# Single and combined edits in a minibinder against a metal-dependent hydrolase

The target was a metal-dependent hydrolase from Pseudomonadota, or possibly one domain of it.

Target sequence: MESPDDISILPDVLMPLLEQFYRDSAQDRLFARIRHWQRRTGLQATSARVRSFQSRWVSCDANNTLEFHPRVMELSASVQDYVIVRELCHTVEKNHTKAFWGLVASHMPHWQRYHQVLERAVFGDLV

Starting minibinder, 87 residues: SFFPGFPDDGSLNPPPPKVQRERKKYYQKQLKQTRKDLKSVRKRLKQKEKLSPKEYRALKFLLKVLEKIERDLKEILEDKDEEEAAQ

The predicted pose of the binder on its target:
Amino acid sequence: MESPDDISILPDVLMPLLEQFYRDSAQDRLFARIRHWQRRTGLQATSARVRSFQSRWVSCDANNTLEFHPRVMELSASVQDYVIVRELCHTVEKNHTKAFWGLVASHMPHWQRYHQVLERAVFGDLV
Amino acid sequence: SFFPGFPDDGSLNPPPPKVQRERKKYYQKQLKQTRKDLKSVRKRLKQKEKLSPKEYRALKFLLKVLEKIERDLKEILEDKDEEEAAQ
């Protein structure tokens, strides 16, 4: 076991710990924010969980379970809000149609700037 | 994932008050430890001439991670203080 004093290995040790911190705190951070947006939008998810995806930030399944990559919590508050509103809209509009984006815009009129941030985000560079 | 009193059922409902108090205590302890670690890392960075370039970069990365954790813990605890005041 490498010691905490071996600084050269710290990035490889710290990223899993940070992700575990995000998982442990999700109920007090991410889920609280989801509850806020459910009240504000009137849209309801069945449940939520944190999941390490290989190539995406989020998903909404057929049962309206919202799944978030733990590193979503590294995004700014505004971008997290956008991610949440977008995924809540998927509970009623499953495809990225005009109706879906209209629903997003109805709850978050300036959504495009946050969408661009999310599209540009690279997992390894956010911290 | 294991966390004292933390349900892993995907529920969006707020946890019971007893669980909320236990989680607050956990976060308070984590914040205290994080601040202690920040102080240690900042002290070592002030002595950068004693660090290899690889050690310096690793400490800078650790600093960024700890500062993020400190900010998150402060926000969590502020939210919990507000929730208690509203009860």
């Amino acid at each position: 076991m490498e010691s905490p004093d071996d600084i050269s290995i710290l990035p490889d040790v710290l990223m899993p710990l940070l992700e575990q911190f995000y998982r442990d705190s999700a109920q007090d951070r991410l889920f609280a924010r989801i509850r806020h947006w459910q009240r504000r939008t009137g849209l309801q998810a069945t449940s939520a969980r944190v999941r390490s995806f290989q190539s995406r930030w989020v998903s909404c399944d057929a049962n309206n379970t919202l799944e978030f990559h733990p590193r979503v919590m590294e995004l700014s508050a505004s971008v997290q809000d956008y991610v949440i509103v977008r995924e809540l809209c998927h509970t009623v509009e499953k495809n990225h149609t005009k109706a879906f984006w209209g629903l997003v815009a109805s709850h978050m009129p300036h959504w495009q700037r946050y969408h661009q941030v999310l599209e540009r985000a690279v997992f390894g560079d956010l911290v | 994932s294991f966390f004292p009193g933390f349900p892993d059922d995907g529920s969006l409902n707020p946890p019971p008050p007893k669980v909320q108090r236990e989680r607050k205590k956990y976060y308070q302890k984590q914040l205290k430890q994080t601040r202690k670690d920040l102080k240690s890392v900042r002290k070592r960075l002030k002595q950068k001439e004693k660090l290899s370039p690889k050690e310096y970069r690793a400490l800078k990365f650790l600093l960024k991670v700890l500062e993020k954790i400190e900010r998150d813990l402060k926000e969590i605890l502020e939210d919990k203080d507000e929730e208690e005041a509203a009860q």

The target site comprised a largely nonpolar helical stretch from I7 to Y22, neighboring M73, a charged band including D28, R29 and R33, and a patch between F31 and the strand at A48. The binder met it with an N-terminal loop and two helices. All structures and outcomes were computed by a predictive model, and nothing was measured in a laboratory.

## Round 1: L38→I

Binder L38, in helix 1, had no stable target contact. The prediction for L38→I: probably a neutral change. I38 also stayed off the target, and the starting design remained the current lead.

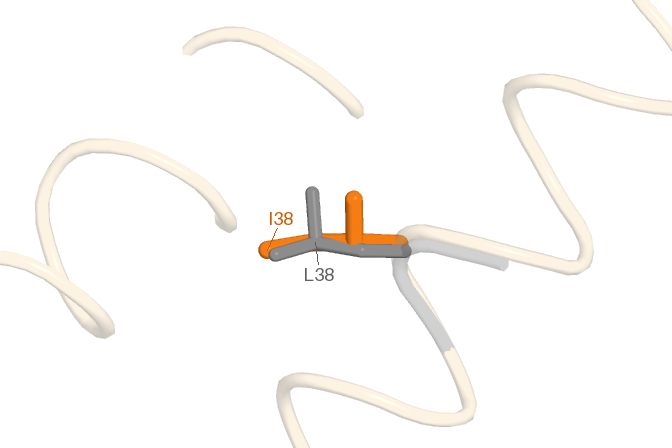
L38→I, with the old side chain gray and the new one orange; target residues, blue elsewhere, are too distant to appear. Each close-up shows one of several predicted models, with close polar atoms joined by dashes; only those that persist from model to model count as bonds in the text.

## Round 2: D9→N

Binder loop residue D9 made no lasting contact. If D9→N was introduced, binding was expected to stay about the same. N9 found no partner either, suggesting that this charge mattered little.

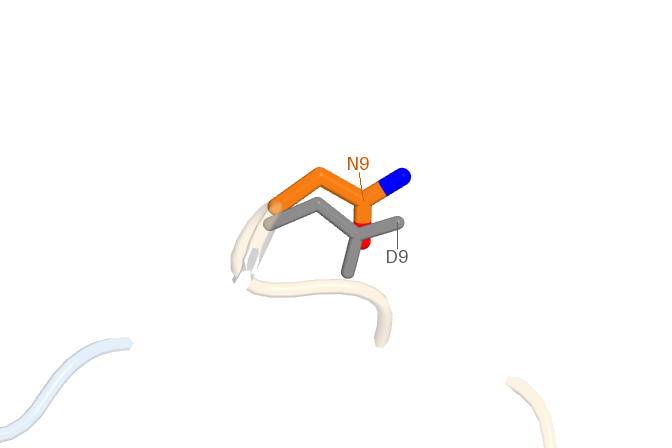
D9→N, with no target residue near enough to draw.

## Round 3: F2→N + G10→L + K80→N

In the binder's loop, F2 grazed target D24 and G10 shared a backbone hydrogen bond with target A48; helix 2's K80 formed a salt bridge with target D28. For this variant, the modelled interface bound worse. L10 kept the backbone bond and reached target R49, while N2 and N80 had no partners. The lost salt bridge may have contributed, but no edit was isolated.

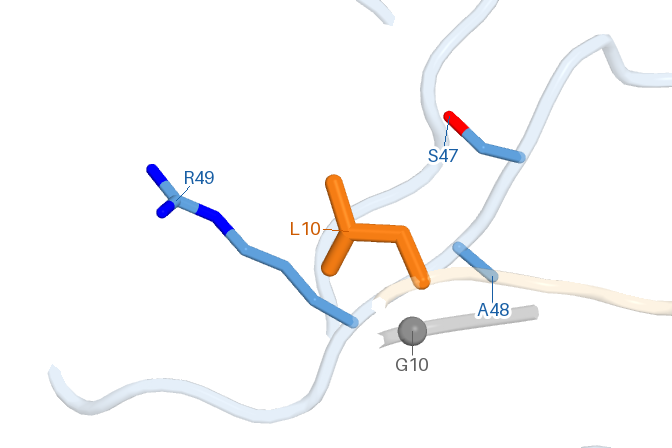
G10→L beside target S47, A48 and R49.

## Round 4: L12→N

Binder loop residue L12 nestled among target F31, I34, A45, S47 and A48, its backbone hydrogen-bonded to R35. The prediction for L12→N: probably a far worse binder. The variant could not be placed reliably. Polar asparagine presumably could not replace leucine's hydrophobic packing.

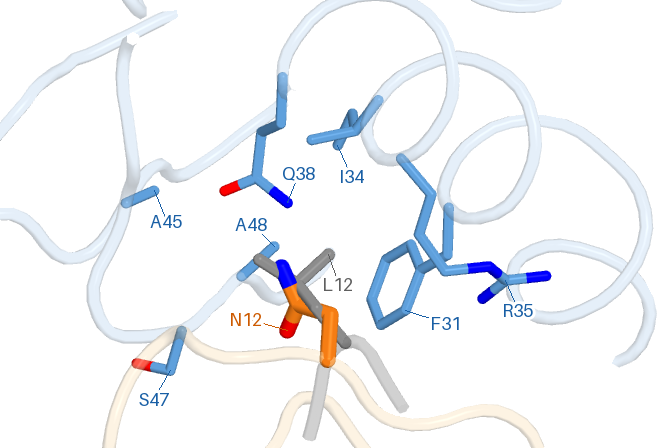
L12→N laid onto the earlier pose, among target F31, I34, R35 and A48.

## Round 5: L62→Y + K64→Q + L73→Y

In binder helix 2, L62 touched target L10 and L14, K64 hydrogen-bonded to target V127's backbone, and L73 touched target F21. With these edits introduced, binding was predicted to weaken. Y62 met target S3 and L14, Q64 lost the bond, and Y73 stayed against F21. Either the bulkier tyrosines or the missing bond could have been responsible.

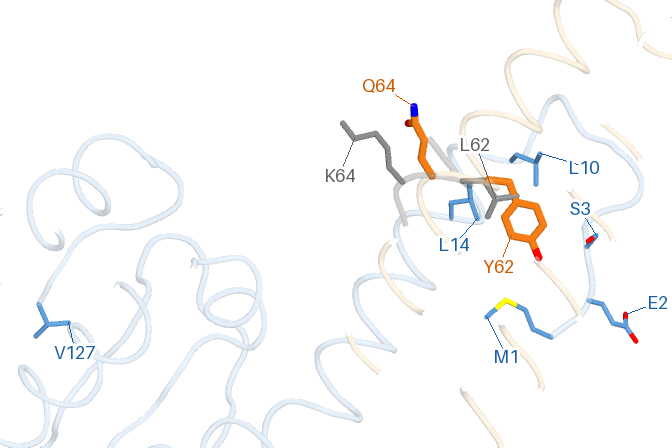
L62→Y + K64→Q near target S3, L10, L14 and V127.

## Round 6: S1→R + S11→H + L12→Y

In the binder's loop, S1 was free, S11 brushed target Q27 and F31, and L12 filled the F31 patch. For this variant, the modelled interface bound far worse. R1 paired with target D24, but H11 and Y12 only skimmed the target, and the shifted binder lost G10's backbone bond. Poor accommodation of tyrosine was one possible cause.

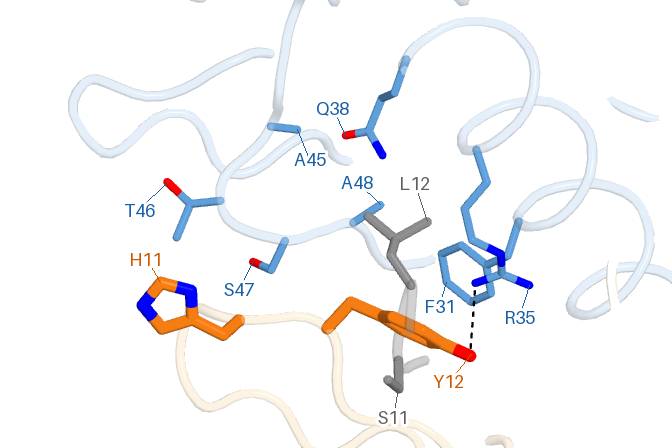
S11→H + L12→Y near target F31, R35, S47 and A48.

## Round 7: E55→D

Binder E55, in helix 2, rested on target I7. The prediction for E55→D: probably neutral. The shorter aspartate lost that contact, which was apparently dispensable.

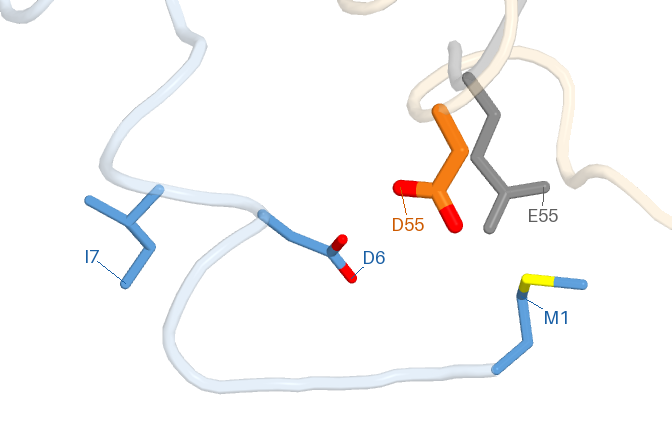
E55→D near target M1, D6 and I7.

## Round 8: L12→Y

Binder L12, seated in the target's F31 patch, was now the only residue changed. With tyrosine introduced, binding was expected to weaken greatly. Y12 retained only target F31, the pose shifted, and binder G10 and P14 lost their contacts. Tyrosine alone thus sufficed for a loss like that in round 6, probably because its hydroxyl-bearing ring fitted poorly.

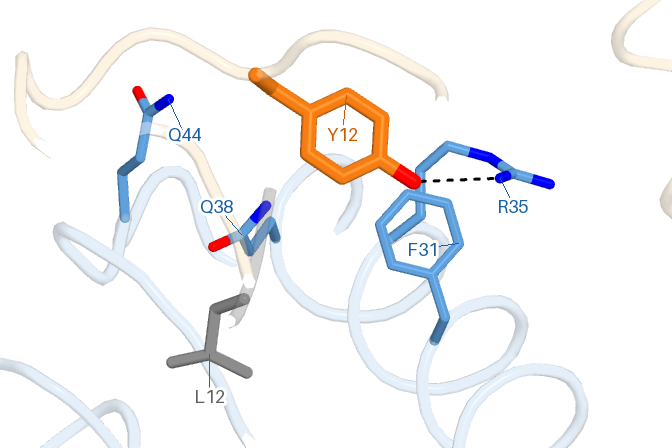
L12→Y near target F31, R35, Q38 and Q44, with the old binder laid onto the new pose.

## Round 9: L12→V

This edit shortened binder L12, which spanned the target patch from F31 to A48. For the valine variant, the modelled interface bound worse. V12 kept target I34, A48 and the backbone bond to R35 but lost F31, A45 and S47. Hydrophobicity without leucine's reach seemed insufficient.

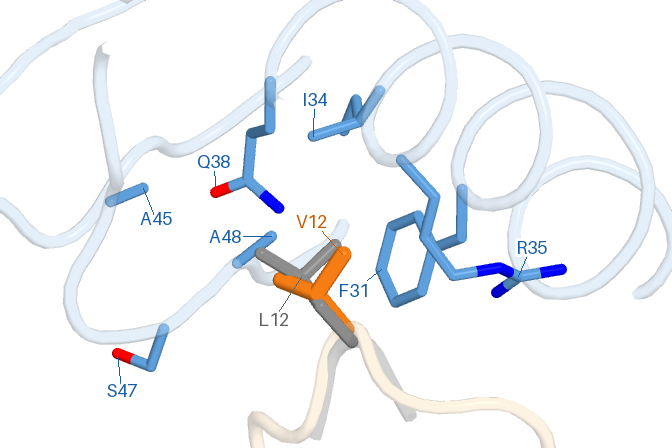
L12→V among target F31, I34, A45, S47 and A48.

## Round 10: D8→N + F61→L + I69→K

Binder loop residue D8 was free; in helix 2, F61 touched target P11, L14 and M15, and I69 touched target L18 and F21. The prediction for the combination: probably a better binder. It became the current lead.

N8 grazed target Q27, L61 had no stable contact, and K69 retained L18 and F21, presumably through its hydrocarbon stem. In the shifted pose, binder D72 hydrogen-bonded to target Y22 and binder D79 formed a salt bridge with target R33. These may have offset the lost packing, but no single edit could be credited.

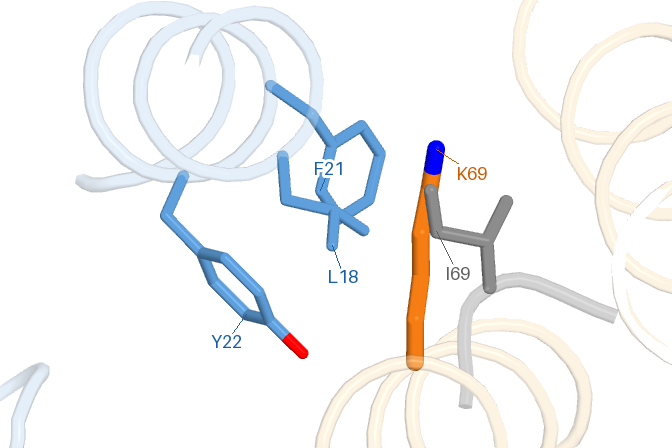
I69→K against target L18, F21 and Y22.

## Round 11: E82→W

In the current lead, helix 2's E82 formed a salt bridge with target R39. If E82→W was introduced, binding was predicted to weaken. W82 only brushed target D28, and the shifted binder traded salt bridges to target R29 and R33 for ones to R35. An acid probably suited this arginine-rich surface better than a large neutral ring.

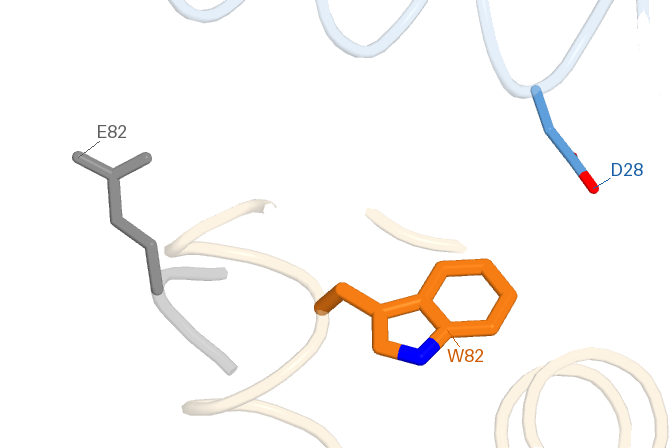
E82→W near target D28, with the old binder laid onto the new pose.

## Round 12: P14→W

Binder loop residue P14 lay against target R35. For the P14→W variant, the modelled interface bound far worse. W14 still touched R35, and the modest contact losses elsewhere did not explain so large a drop. Proline's rigidity may have helped shape the loop.

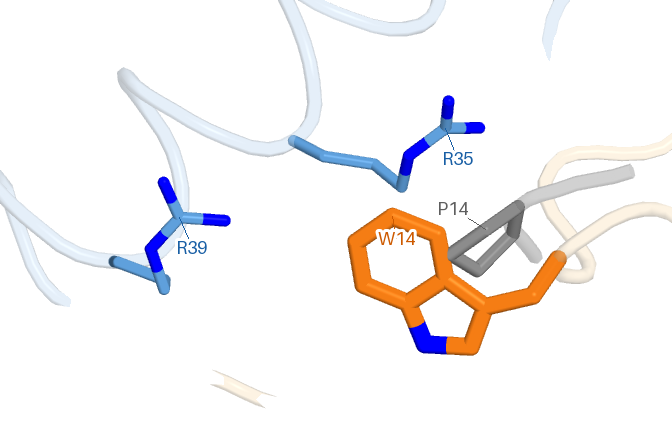
P14→W beside target R35 and R39.

## Round 13: P7→S + L12→F + E82→L

Binder P7 grazed target Q27, L12 occupied the target's F31 patch, and E82 paired with target R39. The prediction for the trio: probably a neutral change, and it was not kept. S7 was free, L82 rested on R39, and F12 covered most of the patch, although the pose shifted and the backbone bonds to target R35 and A48 disappeared. Phenylalanine, lacking tyrosine's hydroxyl, seemed tolerable in this combination.

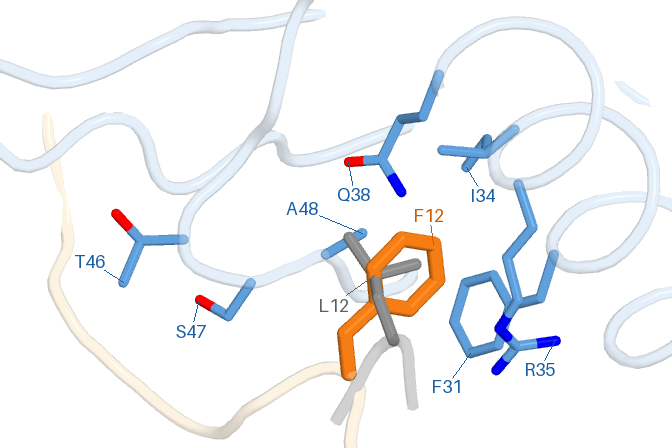
L12→F among target F31, I34, R35, Q38 and A48.

## Round 14: Q30→S + R44→A + E83→D

In binder helix 1, Q30 touched target F21 and R44 touched target I7; helix 2's E83 paired with target R35 and R39. With these edits introduced, binding was expected to change little. S30 skimmed F21, A44 retained I7, and D83 lost its salt bridges. New packing by binder L51 and L59 on target I7 and L10 may have compensated.

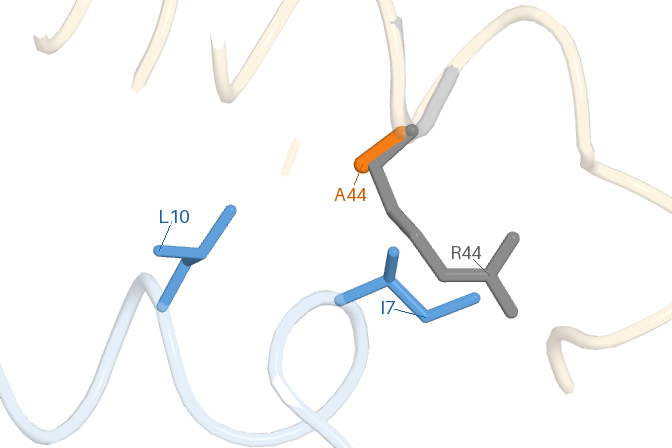
R44→A near target I7 and L10, with the old binder laid onto the new pose.

## Round 15: D72→V

Binder D72, in helix 2, had a hydrogen bond to target Y22 and a salt bridge with target R29. For the D72→V variant, the modelled interface bound far better, and it became the current lead.

V72 settled against target F21 and M73. In the shifted pose, binder K68 paired with target E74 and binder R71 hydrogen-bonded to target M73's backbone. Nonpolar packing here was probably worth more than aspartate's polar bonds, since burying a charge means stripping away its water.

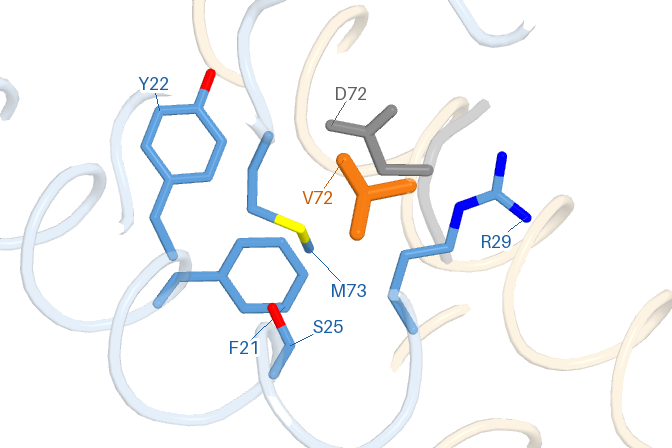
D72→V among target F21, Y22, R29 and M73.

## Round 16: F3→L

Binder loop residue F3 lightly touched target D24 and D28. The prediction for F3→L: probably neutral, leaving the current lead unchanged. L3 only grazed D24, consistent with a peripheral position.

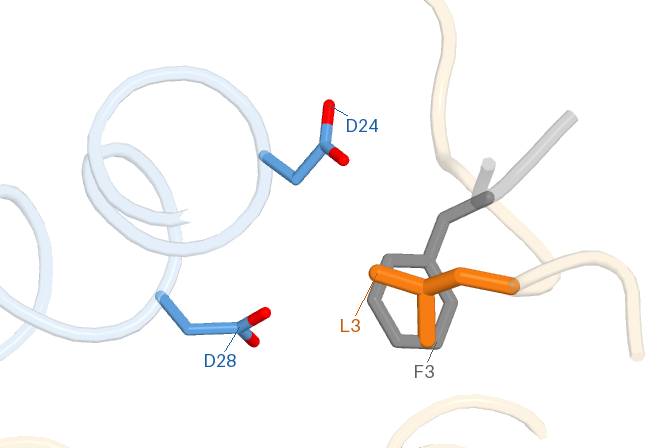
F3→L near target D24 and D28.

## Round 17: L12→W

Binder L12 still filled the target's F31 patch. If tryptophan was introduced, binding was predicted to weaken greatly. W12 touched the whole patch plus target Q38, but the loop lost its backbone hydrogen bonds to target Q27, R35 and A48. The bulky ring probably distorted the loop, although round 13 suggested that losing the latter two bonds was not always costly.

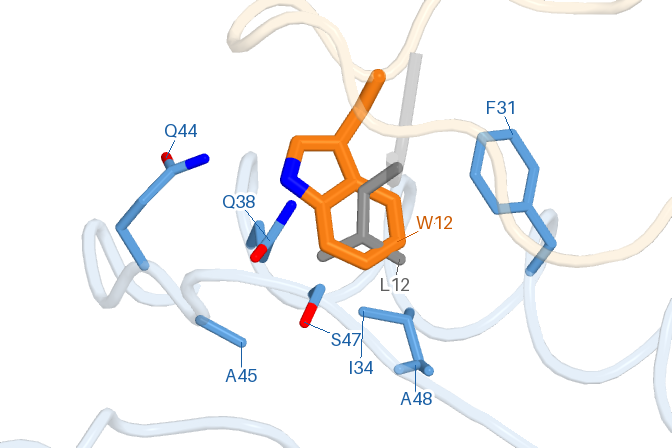
L12→W among target F31, I34, Q38, A45 and A48.

## Round 18: V72→T

Binder V72 lay against target F21 and M73. For the V72→T variant, the modelled interface bound worse. T72 touched target F21 and Y22 but lost M73. Because threonine resembles valine with a hydroxyl replacing one methyl, polarity was a likelier cause than size.

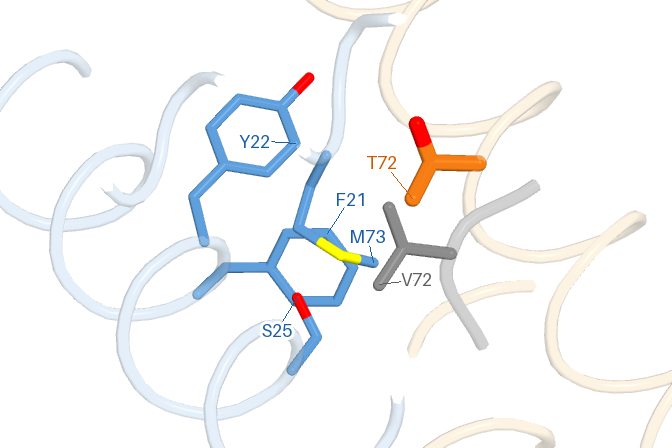
V72→T among target F21, Y22, S25 and M73.

## The final design and what the target wants

The best design carried D8→N + F61→L + I69→K + D72→V and was predicted to bind far better than the start, with a confidently modelled interface.

Final sequence: SFFPGFPNDGSLNPPPPKVQRERKKYYQKQLKQTRKDLKSVRKRLKQKEKLSPKEYRALKLLLKVLEKKERVLKEILEDKDEEEAAQ

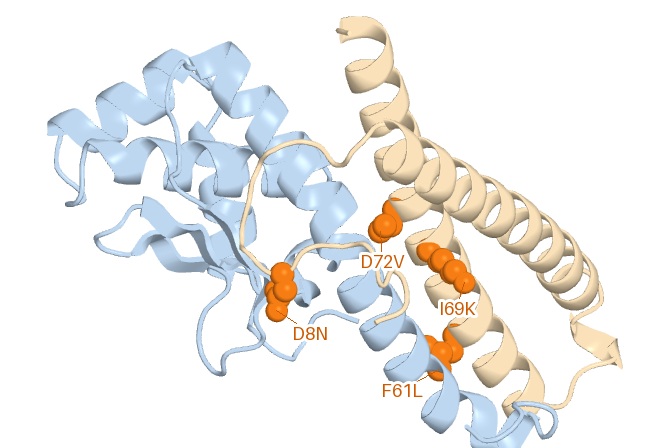
The final complex, with the target pale blue, the binder pale orange and side chains that differ from the start as orange spheres.

The predictions favored two hydrophobic anchors on the binder: leucine at position 12, in the target patch around F31, I34 and A48, and valine at 72, against target F21 and M73. They also favored keeping proline at 14. In the final model, binder L61, L62, V65 and L73 covered the target's nonpolar stretch, while binder E75, D79, E82 and E83 paired with target arginines, and binder R23 and K80 with target D28. Not every such salt bridge appeared essential.

The predictions disfavored asparagine, valine, tyrosine or tryptophan at binder position 12, where phenylalanine was tolerated in the one combination tried. They also disfavored aspartate or threonine at 72 and tryptophan at 14 or 82. Overall, they favored side chains that matched the local shape and polarity over those that simply touched more of the target.